# Antibody Fv swaps against a Helicobacter RelE family toxin

The target was a type II toxin-antitoxin system RelE family toxin from Helicobacter.

Target sequence: MSLGYKILINPKAKKQLQKLDFSLCQRIAKLFDTLQTIGNPRNKGKPLVANLAGFWRYRVGDWRIICEIVDSSNCIYVIDIRHRSEVYK

Starting Fv, numbered sequentially along each chain: VH: EVQLVQSGAEVKKPGASVKVSCKASGYTLTDYHIHWVRQAPGQGLEWIGGINPYQGFTFYRRKFQGRVTMTADTSTSTVYMELSSLRSEDTAVYYCARRLSPFISGFAYWGQGTLVTVSS VL: DVQVTQSPSSLSASVGDRVTITCRSSQSIESEYPSQGLSWYLHKPGKAPQLLIYEVSNRASGVPDRFSGSGSGTDFTLTISSLQPEDFATYYCQQEDWFSSTFGQGTKVEIK

Structure prediction before any mutation:
């Protein structure tokens, strides 16, 4: 089976990930490994709507991993990491 | 203290296989990928691939696809790299390595290296 | 797939010299695939490689401040501001993505 999509992390999201506590970092890292092995990254997570239409969201505990999935290049761009208490604006 | 301790030197004939171990201590093996890097005499560093010890997922440089197999034994905190169909060009020092943290690049921790010699 | 090329392949220098080594990635940062990390290593025969610089410009623990890294896009630089006797070694850059890594071919720094 070929590998699925690559994970590419933009500079903002990378800084956010580097600041999270270790336990959460590990759970997100395991999610990323899973996403690249399942072939279709949309088999997990949910689409975002309204002002974030076109983006995809994955959940790890109270945190949301906001992504743009680009099928033409088989890439998942991680663009933002948000706590569930934050509003989508 | 994070340590990666590798198995001892190996001498093999062409066509054989070699299996090098890397025992991790000072951290939980399943929390990080383990990478393998080699250096042949007179050559530079060459990344071979890596393993997610939690899921058993492996990722190999295309050059080694089909000849390399990486596995993990979480009960002994050990990963293994097996290279098959050995050739004289596979003579090298083989290293296991780990990143500083999951999202901070750079191999901060290295095993001591294992010399694998392939000769007829 | 990603190629990483260092320049020069070797150089001769004296203690106290300023040394500059460059690293160029075939995968453009100007594209939609920004580099996930760029690191520099020192390697001496008989020893494991030593991480010097990670994430382009951060010195690893215990690395003297004469070592610095810079760059962006496809072009990166390691600078040794005043070469010391222990700095004669081979230096490697490394580009990493989540599931892949590529080392440059190395730059041997020799005593003049």
């Amino acid at each position: 089976m070929s590998l699925g999509y690559k994970i590419l992390i933009n500079p903002k999201a990378k800084k956010q990930l580097q600041k999270l506590d270790f336990s959460l970092c590990q759970r997100i890292a395991k999610l990323f490994d899973t996403l690249q092995t399942i072939g279709n990254p949309r088999n997990k997570g949910k689409p975002l709507v309204a002002n974030l239409a076109g983006f995809w969201r994955y959940r790890v505990g109270d945190w949301r991993i906001i992504c743009e999935i680009v099928d033409s290049s088989n890439c998942i761009y991680v663009i933002d990491i948000r706590h569930r208490s934050e509003v989508y604006k | 203290e994070v340590q990666l301790v590798q198995s001892g030197a190996e001498v093999k004939k062409p066509g054989a296989s070699v299996k090098v171990s890397c025992k991790a201590s000072g951290y939980t093996l399943t929390d990080y990928h383990i990478h393998w890097v080699r250096q042949a005499p007179g050559q530079g560093l060459e990344w071979i691939g890596g393993i997610n010890p939690y899921q058993g997922f492996t990722f190999y440089r295309r050059k080694f696809q089909g000849r390399v197999t990486m596995t993990a034994d979480t009960s002994t905190s050990t990963v293994y790299m097996e290279l098959s169909s050995l050739r004289s060009e596979d003579t090298a020092v083989y290293y296991c390595a780990r990143r500083l943290s999951p999202f901070i690049s750079g191999f901060a921790y290295w095993g001591q290296g294992t010399l694998v010699t392939v000769s007829s | 797939d990603v190629q990483v090329t260092q320049s020069p392949s070797s150089l001769s220098a004296s203690v106290g010299d300023r040394v500059t080594i460059t690293c160029r990635s075939s995968q453009s940062i100007e594209s939609e695939y920004p580099s996930q990390g760029l690191s520099w290593y020192l390697h001496k025969p008989g020893k494991a490689p030593q991480l010097l610089i990670y994430e382009v410009s951060n010195r690893a623990s215990g690395v003297p401040d004469r070592f610095s890294g810079s760059g962006s896009g496809t072009d990166f630089t390691l600078t040794i501001s005043s070469l010391q006797p222990e700095d004669f070694a081979t230096y490697y850059c490394q580009q990493e993505d989540w599931f892949s890594s590529t080392f440059g071919q190395g730059t041997k720094v020799e005593i003049k």

Every structure and outcome here was computed, with no binding measurement behind it.

## Round 1: heavy-chain Q55N and light-chain Y33F

Predicted binding was impaired by heavy-chain Q55N with light-chain Y33F. The glutamine had hydrogen-bonded to target T34, and the tyrosine had rested against target L8 and Y77. The variant could not be placed reliably, and neither swap could be blamed alone.

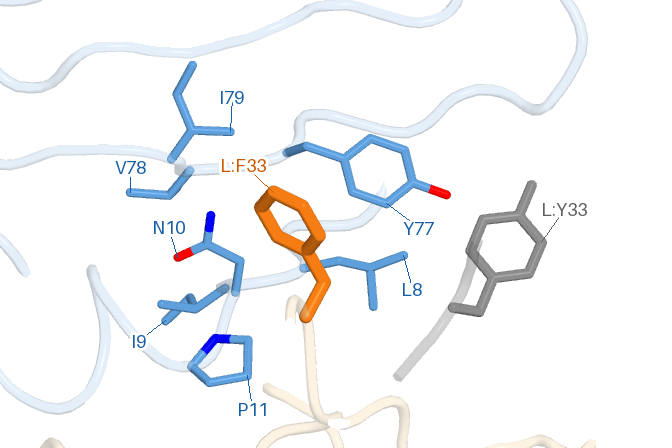
Light-chain Y33F overlaid on the earlier pose near target L8 and Y77, with the old side chain gray, the new one orange and target residues blue. Dashes in these pictures mark polar contacts in a single prediction; some don't hold up in repeat predictions, and the text doesn't count them.

## Round 2: heavy-chain Q55H and light-chain W98N

Heavy-chain Q55H with light-chain W98N was a large loss for predicted binding. The tryptophan had covered target I7, A29 and F32 and hydrogen-bonded to target D33. The new contacts were uncertain, but asparagine probably could not replace that broad ring, and losing the glutamine may also have hurt.

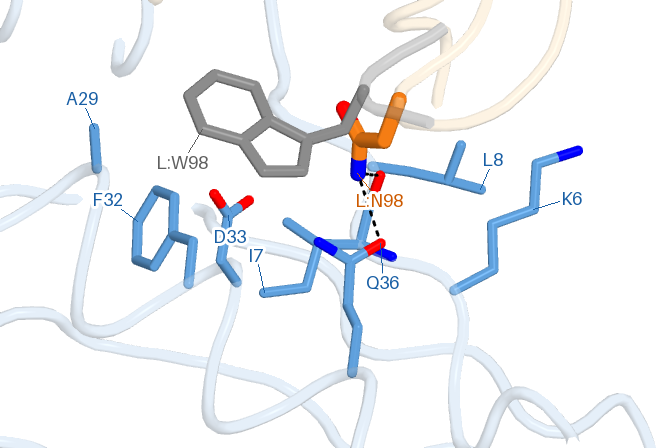
Light-chain W98N near target I7, A29, F32 and D33.

## Round 3: heavy-chain F103N

With heavy-chain F103N, the modelled complex was far weaker. Phenylalanine had nestled among target I9, L17, C25, I28, A29 and F32. No dependable pose emerged, but a small polar amide would likely leave this hydrophobic pocket underfilled.

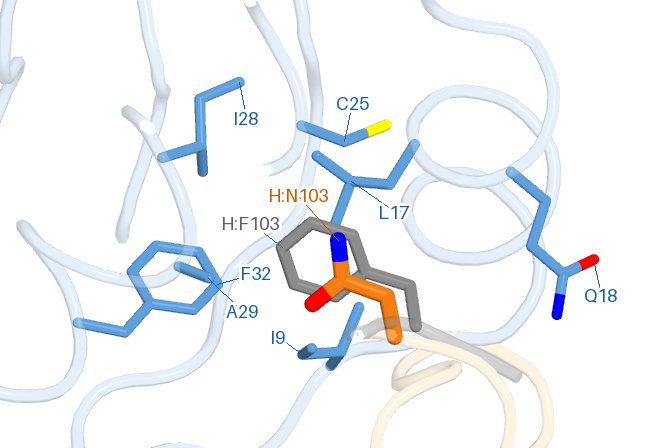
Heavy-chain F103N overlaid on the earlier pose, among target I9, L17, I28 and F32.

## Round 4: heavy-chain Q55T

Heavy-chain Q55T seemed to hurt predicted binding. Threonine held no stable contact, probably being too short to reach target T34 as glutamine had. The backbone hydrogen bond from heavy-chain D31 to target Q26 also disappeared.

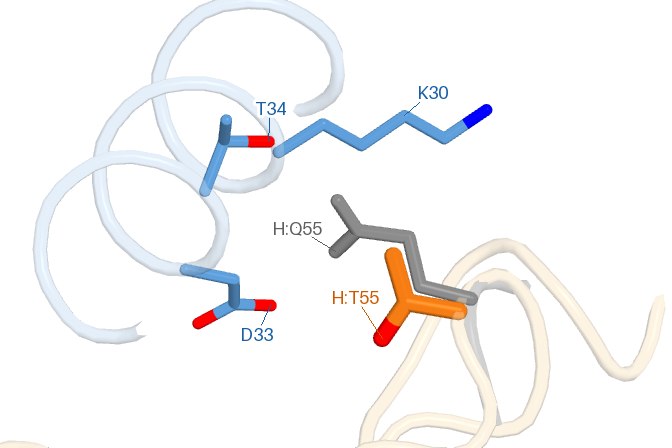
Heavy-chain Q55T beside target K30, D33 and T34.

## Round 5: light-chain Q36W

Predicted binding was roughly preserved under light-chain Q36W. Glutamine had touched target I9 and hydrogen-bonded to its backbone. Tryptophan instead leaned on target K14, keeping the backbone hydrogen bond there, while heavy-chain D31 lost its bond to target Q26. The new packing may have offset the losses. The starting Fv remained the current lead.

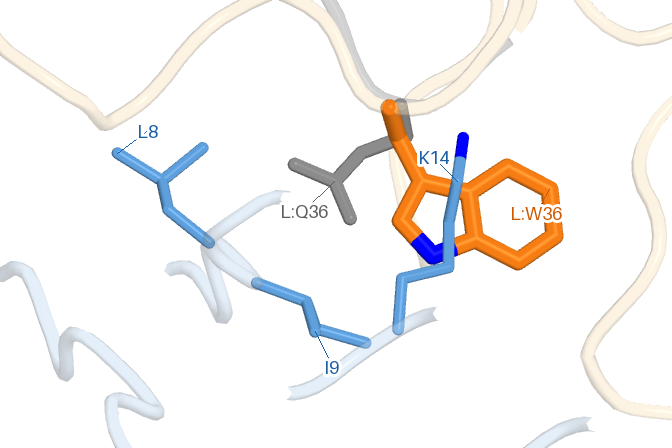
Light-chain Q36W beside target L8, I9 and K14.

## Round 6: heavy-chain Y32F and H33K

Heavy-chain Y32F with H33K was a gain for predicted binding, and both entered the current lead. Phenylalanine kept tyrosine's contact with target F22, while lysine turned histidine's hydrogen bond to target D33 into a salt bridge.

Nearby, heavy-chain D31 gained a salt bridge to target K30 but lost its contact with target F22 and backbone bond to Q26. Heavy-chain P102 shifted from target F22 to C25 and Q26. Better charge pairing was a plausible cause, though neither swap was tested alone.

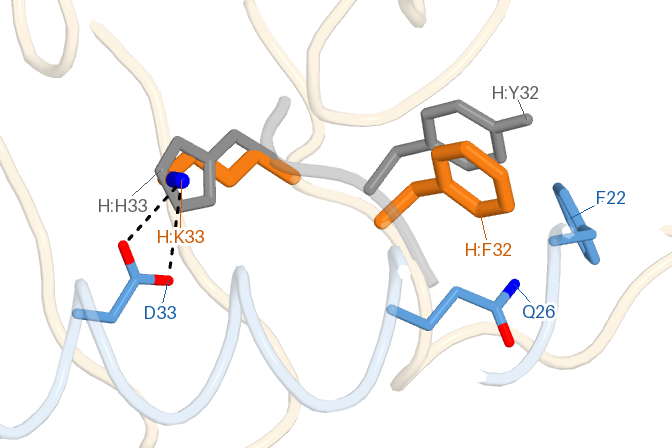
Heavy-chain Y32F and H33K with target F22, Q26 and D33.

## Round 7: light-chain F99R

Introducing light-chain F99R made the modelled complex weaker. Phenylalanine had lain against target D33 and Q36, whereas arginine only grazed target M1 and formed no salt bridge. Light-chain S31 and Y33 gained backbone hydrogen bonds to the target, but Y33 left target L8, N10 and Y77.

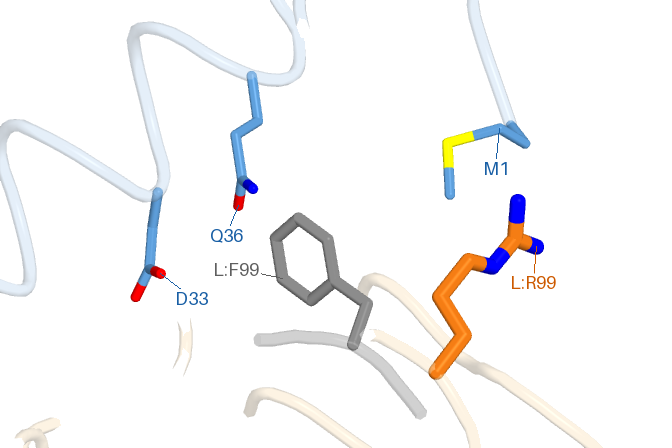
Light-chain F99R with target M1, D33 and Q36.

## Round 8: light-chain S35N

Light-chain S35N seemed not to matter for predicted binding and was not kept. Serine had only brushed target K14. Asparagine hydrogen-bonded to the backbone of target I7 and I9 and touched L8, while light-chain D97 gained a salt bridge to target K6. The contacts did not explain why no benefit followed.

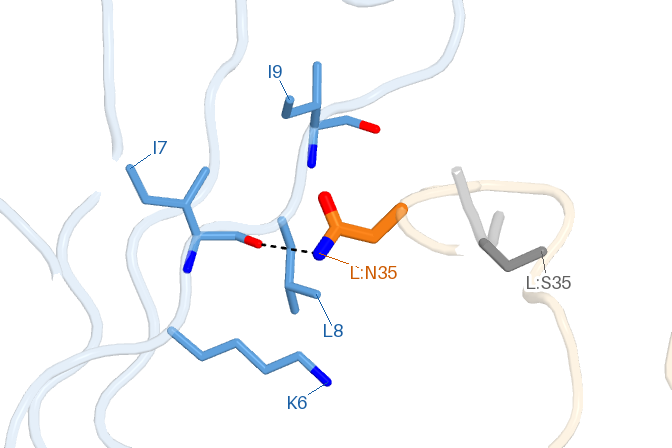
Light-chain S35N alongside target K6, I7, L8 and I9.

## Round 9: heavy-chain F103Y

Predicted binding was severely impaired under heavy-chain F103Y, and the variant's placement was uncertain. Tyrosine added only a hydroxyl, so the target's hydrophobic pocket may have offered that group neither room nor a hydrogen-bond partner.

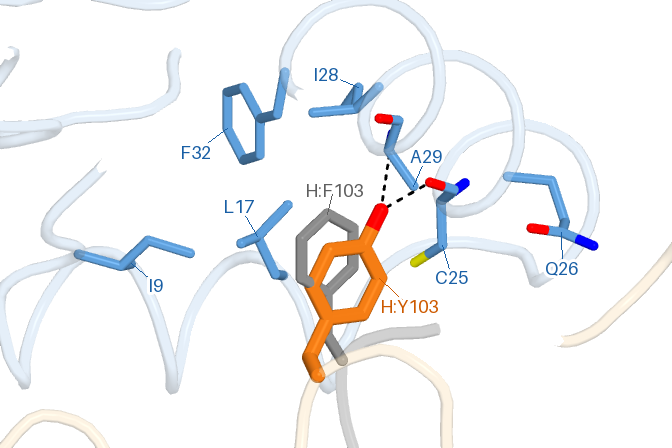
Heavy-chain F103Y among target I9, L17, C25 and F32.

## Round 10: light-chain F99S

Light-chain F99S was a predicted gain for binding and joined the current lead. Serine traded the ring's packing against target D33 and Q36 for a hydrogen bond to that Q36. Heavy-chain F57 and F59 picked up contact with target D33, and heavy-chain Q55 bonded to the backbone of target K30, although heavy-chain P102 left target C25 and A29. Given the arginine result, a short polar group seemed to suit this polar patch.

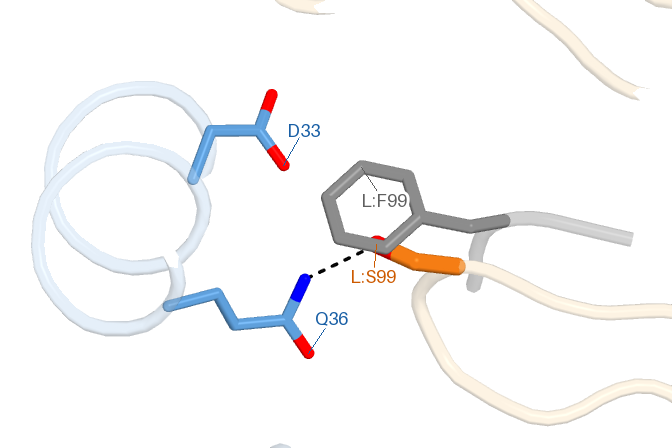
Light-chain F99S beside target D33 and Q36.

## Round 11: heavy-chain Q55S

With heavy-chain Q55S, the computed complex was weaker. Serine still touched target K30 but lost glutamine's hydrogen bonds to that residue's backbone and to target T34, again suggesting that reach mattered. Heavy-chain F103 also lost its contact with target I9 and its backbone bond to target Q18.

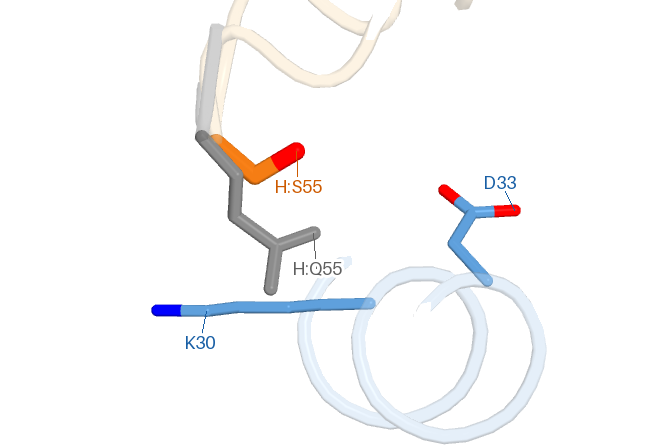
Heavy-chain Q55S near target K30 and D33, with the old binder overlaid on the new pose.

## Round 12: light-chain P34L

Light-chain P34L seemed to help predicted binding and was carried forward. Proline had only skimmed target P11, and leucine made no lasting contact, so the contacts did not explain the gain. Removing proline's backbone constraint may have let CDR-L1 settle more favorably.

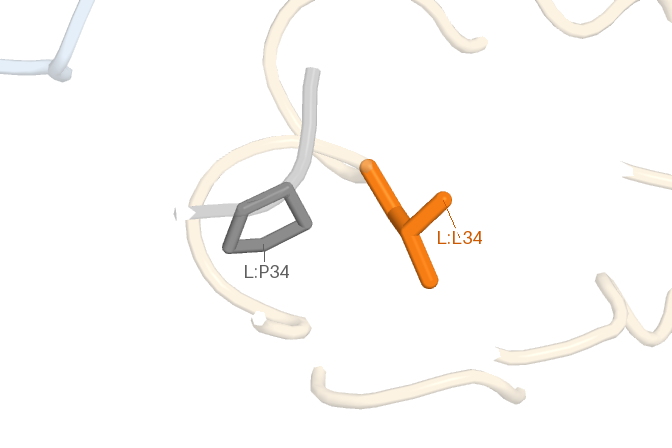
Light-chain P34L, with the old binder overlaid on the new pose and no target residue close enough to draw.

## Round 13: heavy-chain Q55S and light-chain W98R

Predicted binding was badly impaired by heavy-chain Q55S with light-chain W98R. Serine lost the bonds to target K30 and T34 and scarcely reached T37. Arginine merely grazed target I7 and L8, giving up tryptophan's hydrophobic packing and bond to target D33. Heavy-chain K33 and F57 also lost their interactions with that aspartate. Q55S alone had cost less on an earlier lead, suggesting that losing the tryptophan added damage.

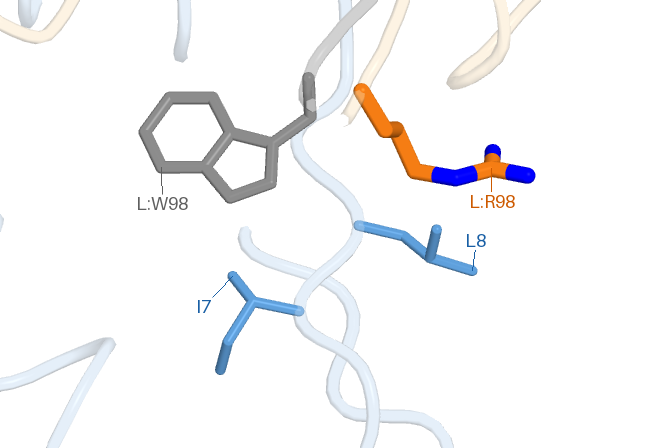
Light-chain W98R near target I7 and L8, with the old binder overlaid on the new pose.

## Round 14: heavy-chain K33N and N52H

Heavy-chain K33N with N52H was a large predicted loss for binding. Histidine kept position 52's hydrogen bond to target D33 and added packing, but the new asparagine replaced lysine's salt bridge with no stable contact. Heavy-chain Q55 also lost its bond to target K30. The missing charge was the likelier cause, though it was not isolated.

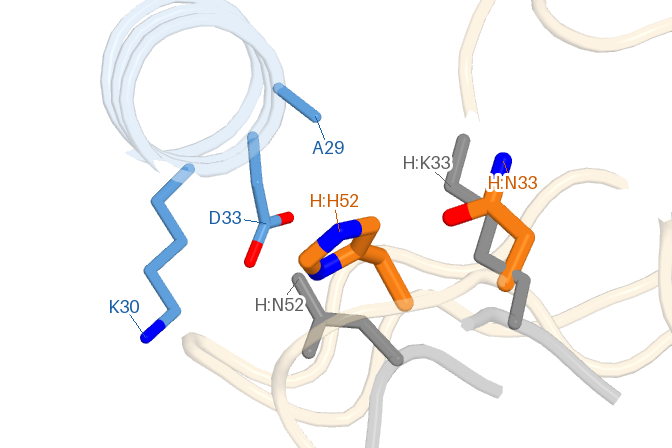
Heavy-chain K33N and N52H near target A29, K30 and D33.

## Round 15: light-chain Y33Q

With light-chain Y33Q, the modelled complex was about as tight, and the current lead stood. Glutamine rested against target Y77 as tyrosine had, suggesting that this contact did not require an aromatic ring.

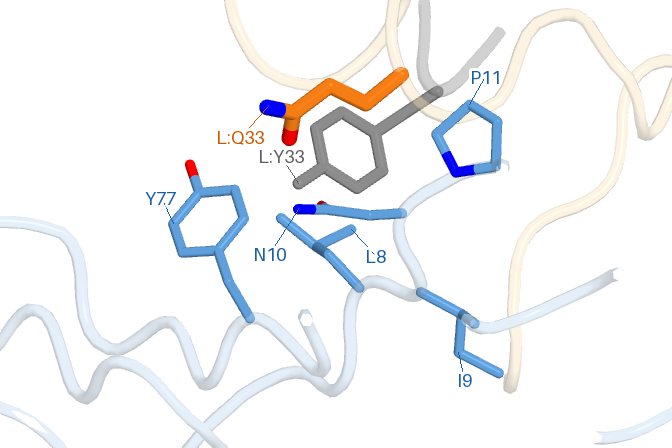
Light-chain Y33Q near target L8, N10 and Y77.

## Round 16: heavy-chain I104E and light-chain E55M

Heavy-chain I104E with light-chain E55M seemed to hurt predicted binding greatly. Isoleucine had lain against target Q18, while the original glutamate had hydrogen-bonded to it and formed a salt bridge with target K14. Neither replacement held a contact, and backbone bonds to both target residues vanished. New contacts from light-chain L34, S35 and W98 apparently could not compensate.

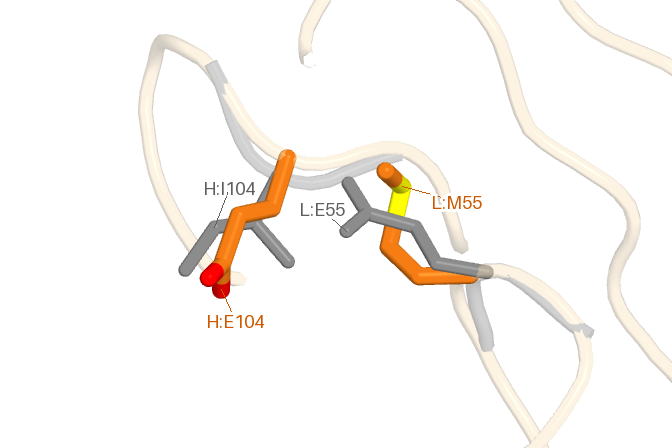
Heavy-chain I104E and light-chain E55M, with the old binder overlaid on the new pose and no target residue close enough to draw.

## Round 17: heavy-chain F103W

Computed binding was sharply impaired under heavy-chain F103W. Tryptophan still touched target I9, L17, C25 and F32 but lost I28 and A29, and its backbone bond moved from target Q18 to K14. Heavy-chain Q55 lost its hydrogen bonds too, suggesting that the larger ring fitted poorly and shifted the binder.

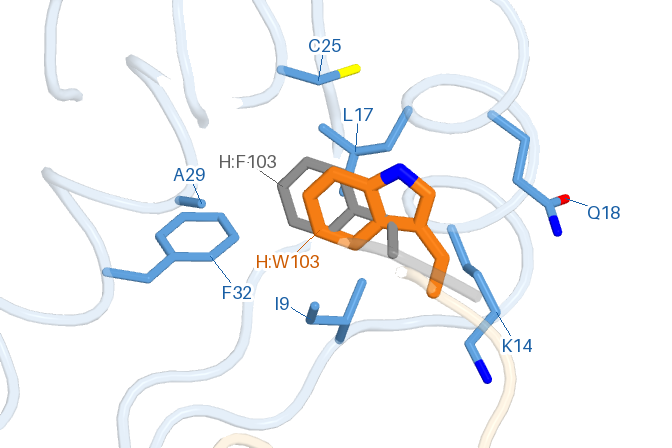
Heavy-chain F103W among target I9, L17, Q18, C25 and F32.

## Round 18: light-chain E55R

Light-chain E55R was a large loss for predicted binding. Arginine lost the salt bridge to target K14 and the hydrogen bond to target Q18, plausibly because the lysine repelled it. Heavy-chain Q55 and F103 also lost hydrogen bonds, although light-chain L34 and S35 gained contacts.

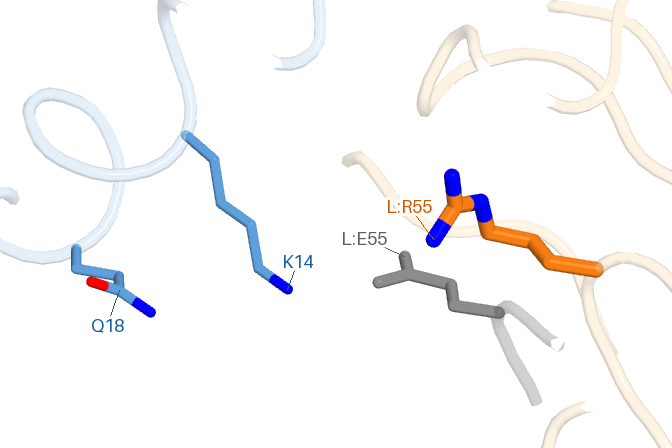
Light-chain E55R near target K14 and Q18.

## The final design and what this target wants

The best design carried heavy-chain Y32F and H33K with light-chain P34L and F99S. It was predicted to bind far better than the start, with a confidently modelled interface.

Final sequence: VH: EVQLVQSGAEVKKPGASVKVSCKASGYTLTDFKIHWVRQAPGQGLEWIGGINPYQGFTFYRRKFQGRVTMTADTSTSTVYMELSSLRSEDTAVYYCARRLSPFISGFAYWGQGTLVTVSS VL: DVQVTQSPSSLSASVGDRVTITCRSSQSIESEYLSQGLSWYLHKPGKAPQLLIYEVSNRASGVPDRFSGSGSGTDFTLTISSLQPEDFATYYCQQEDWSSSTFGQGTKVEIK

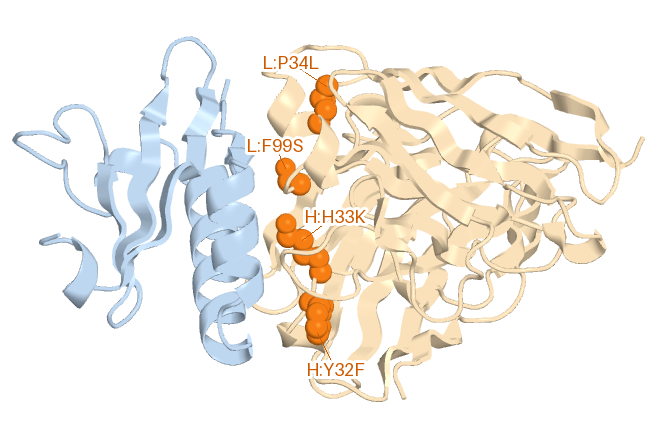
The whole final complex, with the target pale blue, the binder pale orange and side chains that differ from the start as orange spheres.

The predictions favored phenylalanine at heavy-chain 103 in the target's hydrophobic pocket, where asparagine, tyrosine and tryptophan all fared far worse. They also favored tryptophan at light-chain 98 over target I7, A29 and F32, though that evidence came from paired swaps.

Around this core, they favored complementary charges: heavy-chain K33 against target D33 (also tested only in pairs) and light-chain E55 against target K14. Polar side chains did best at the appropriate length, with a long glutamine at heavy-chain 55 reaching target K30 and T34, and a short serine at light-chain 99 meeting target Q36. Leucine was preferred to proline at light-chain 34 for unclear reasons, while light-chain 33, 35 and 36 each tolerated a swap.

By these predictions, the changes to avoid were resizing the aromatic anchors or making them polar, removing or reversing the paired charges, shortening heavy-chain Q55, and placing arginine at light-chain 99.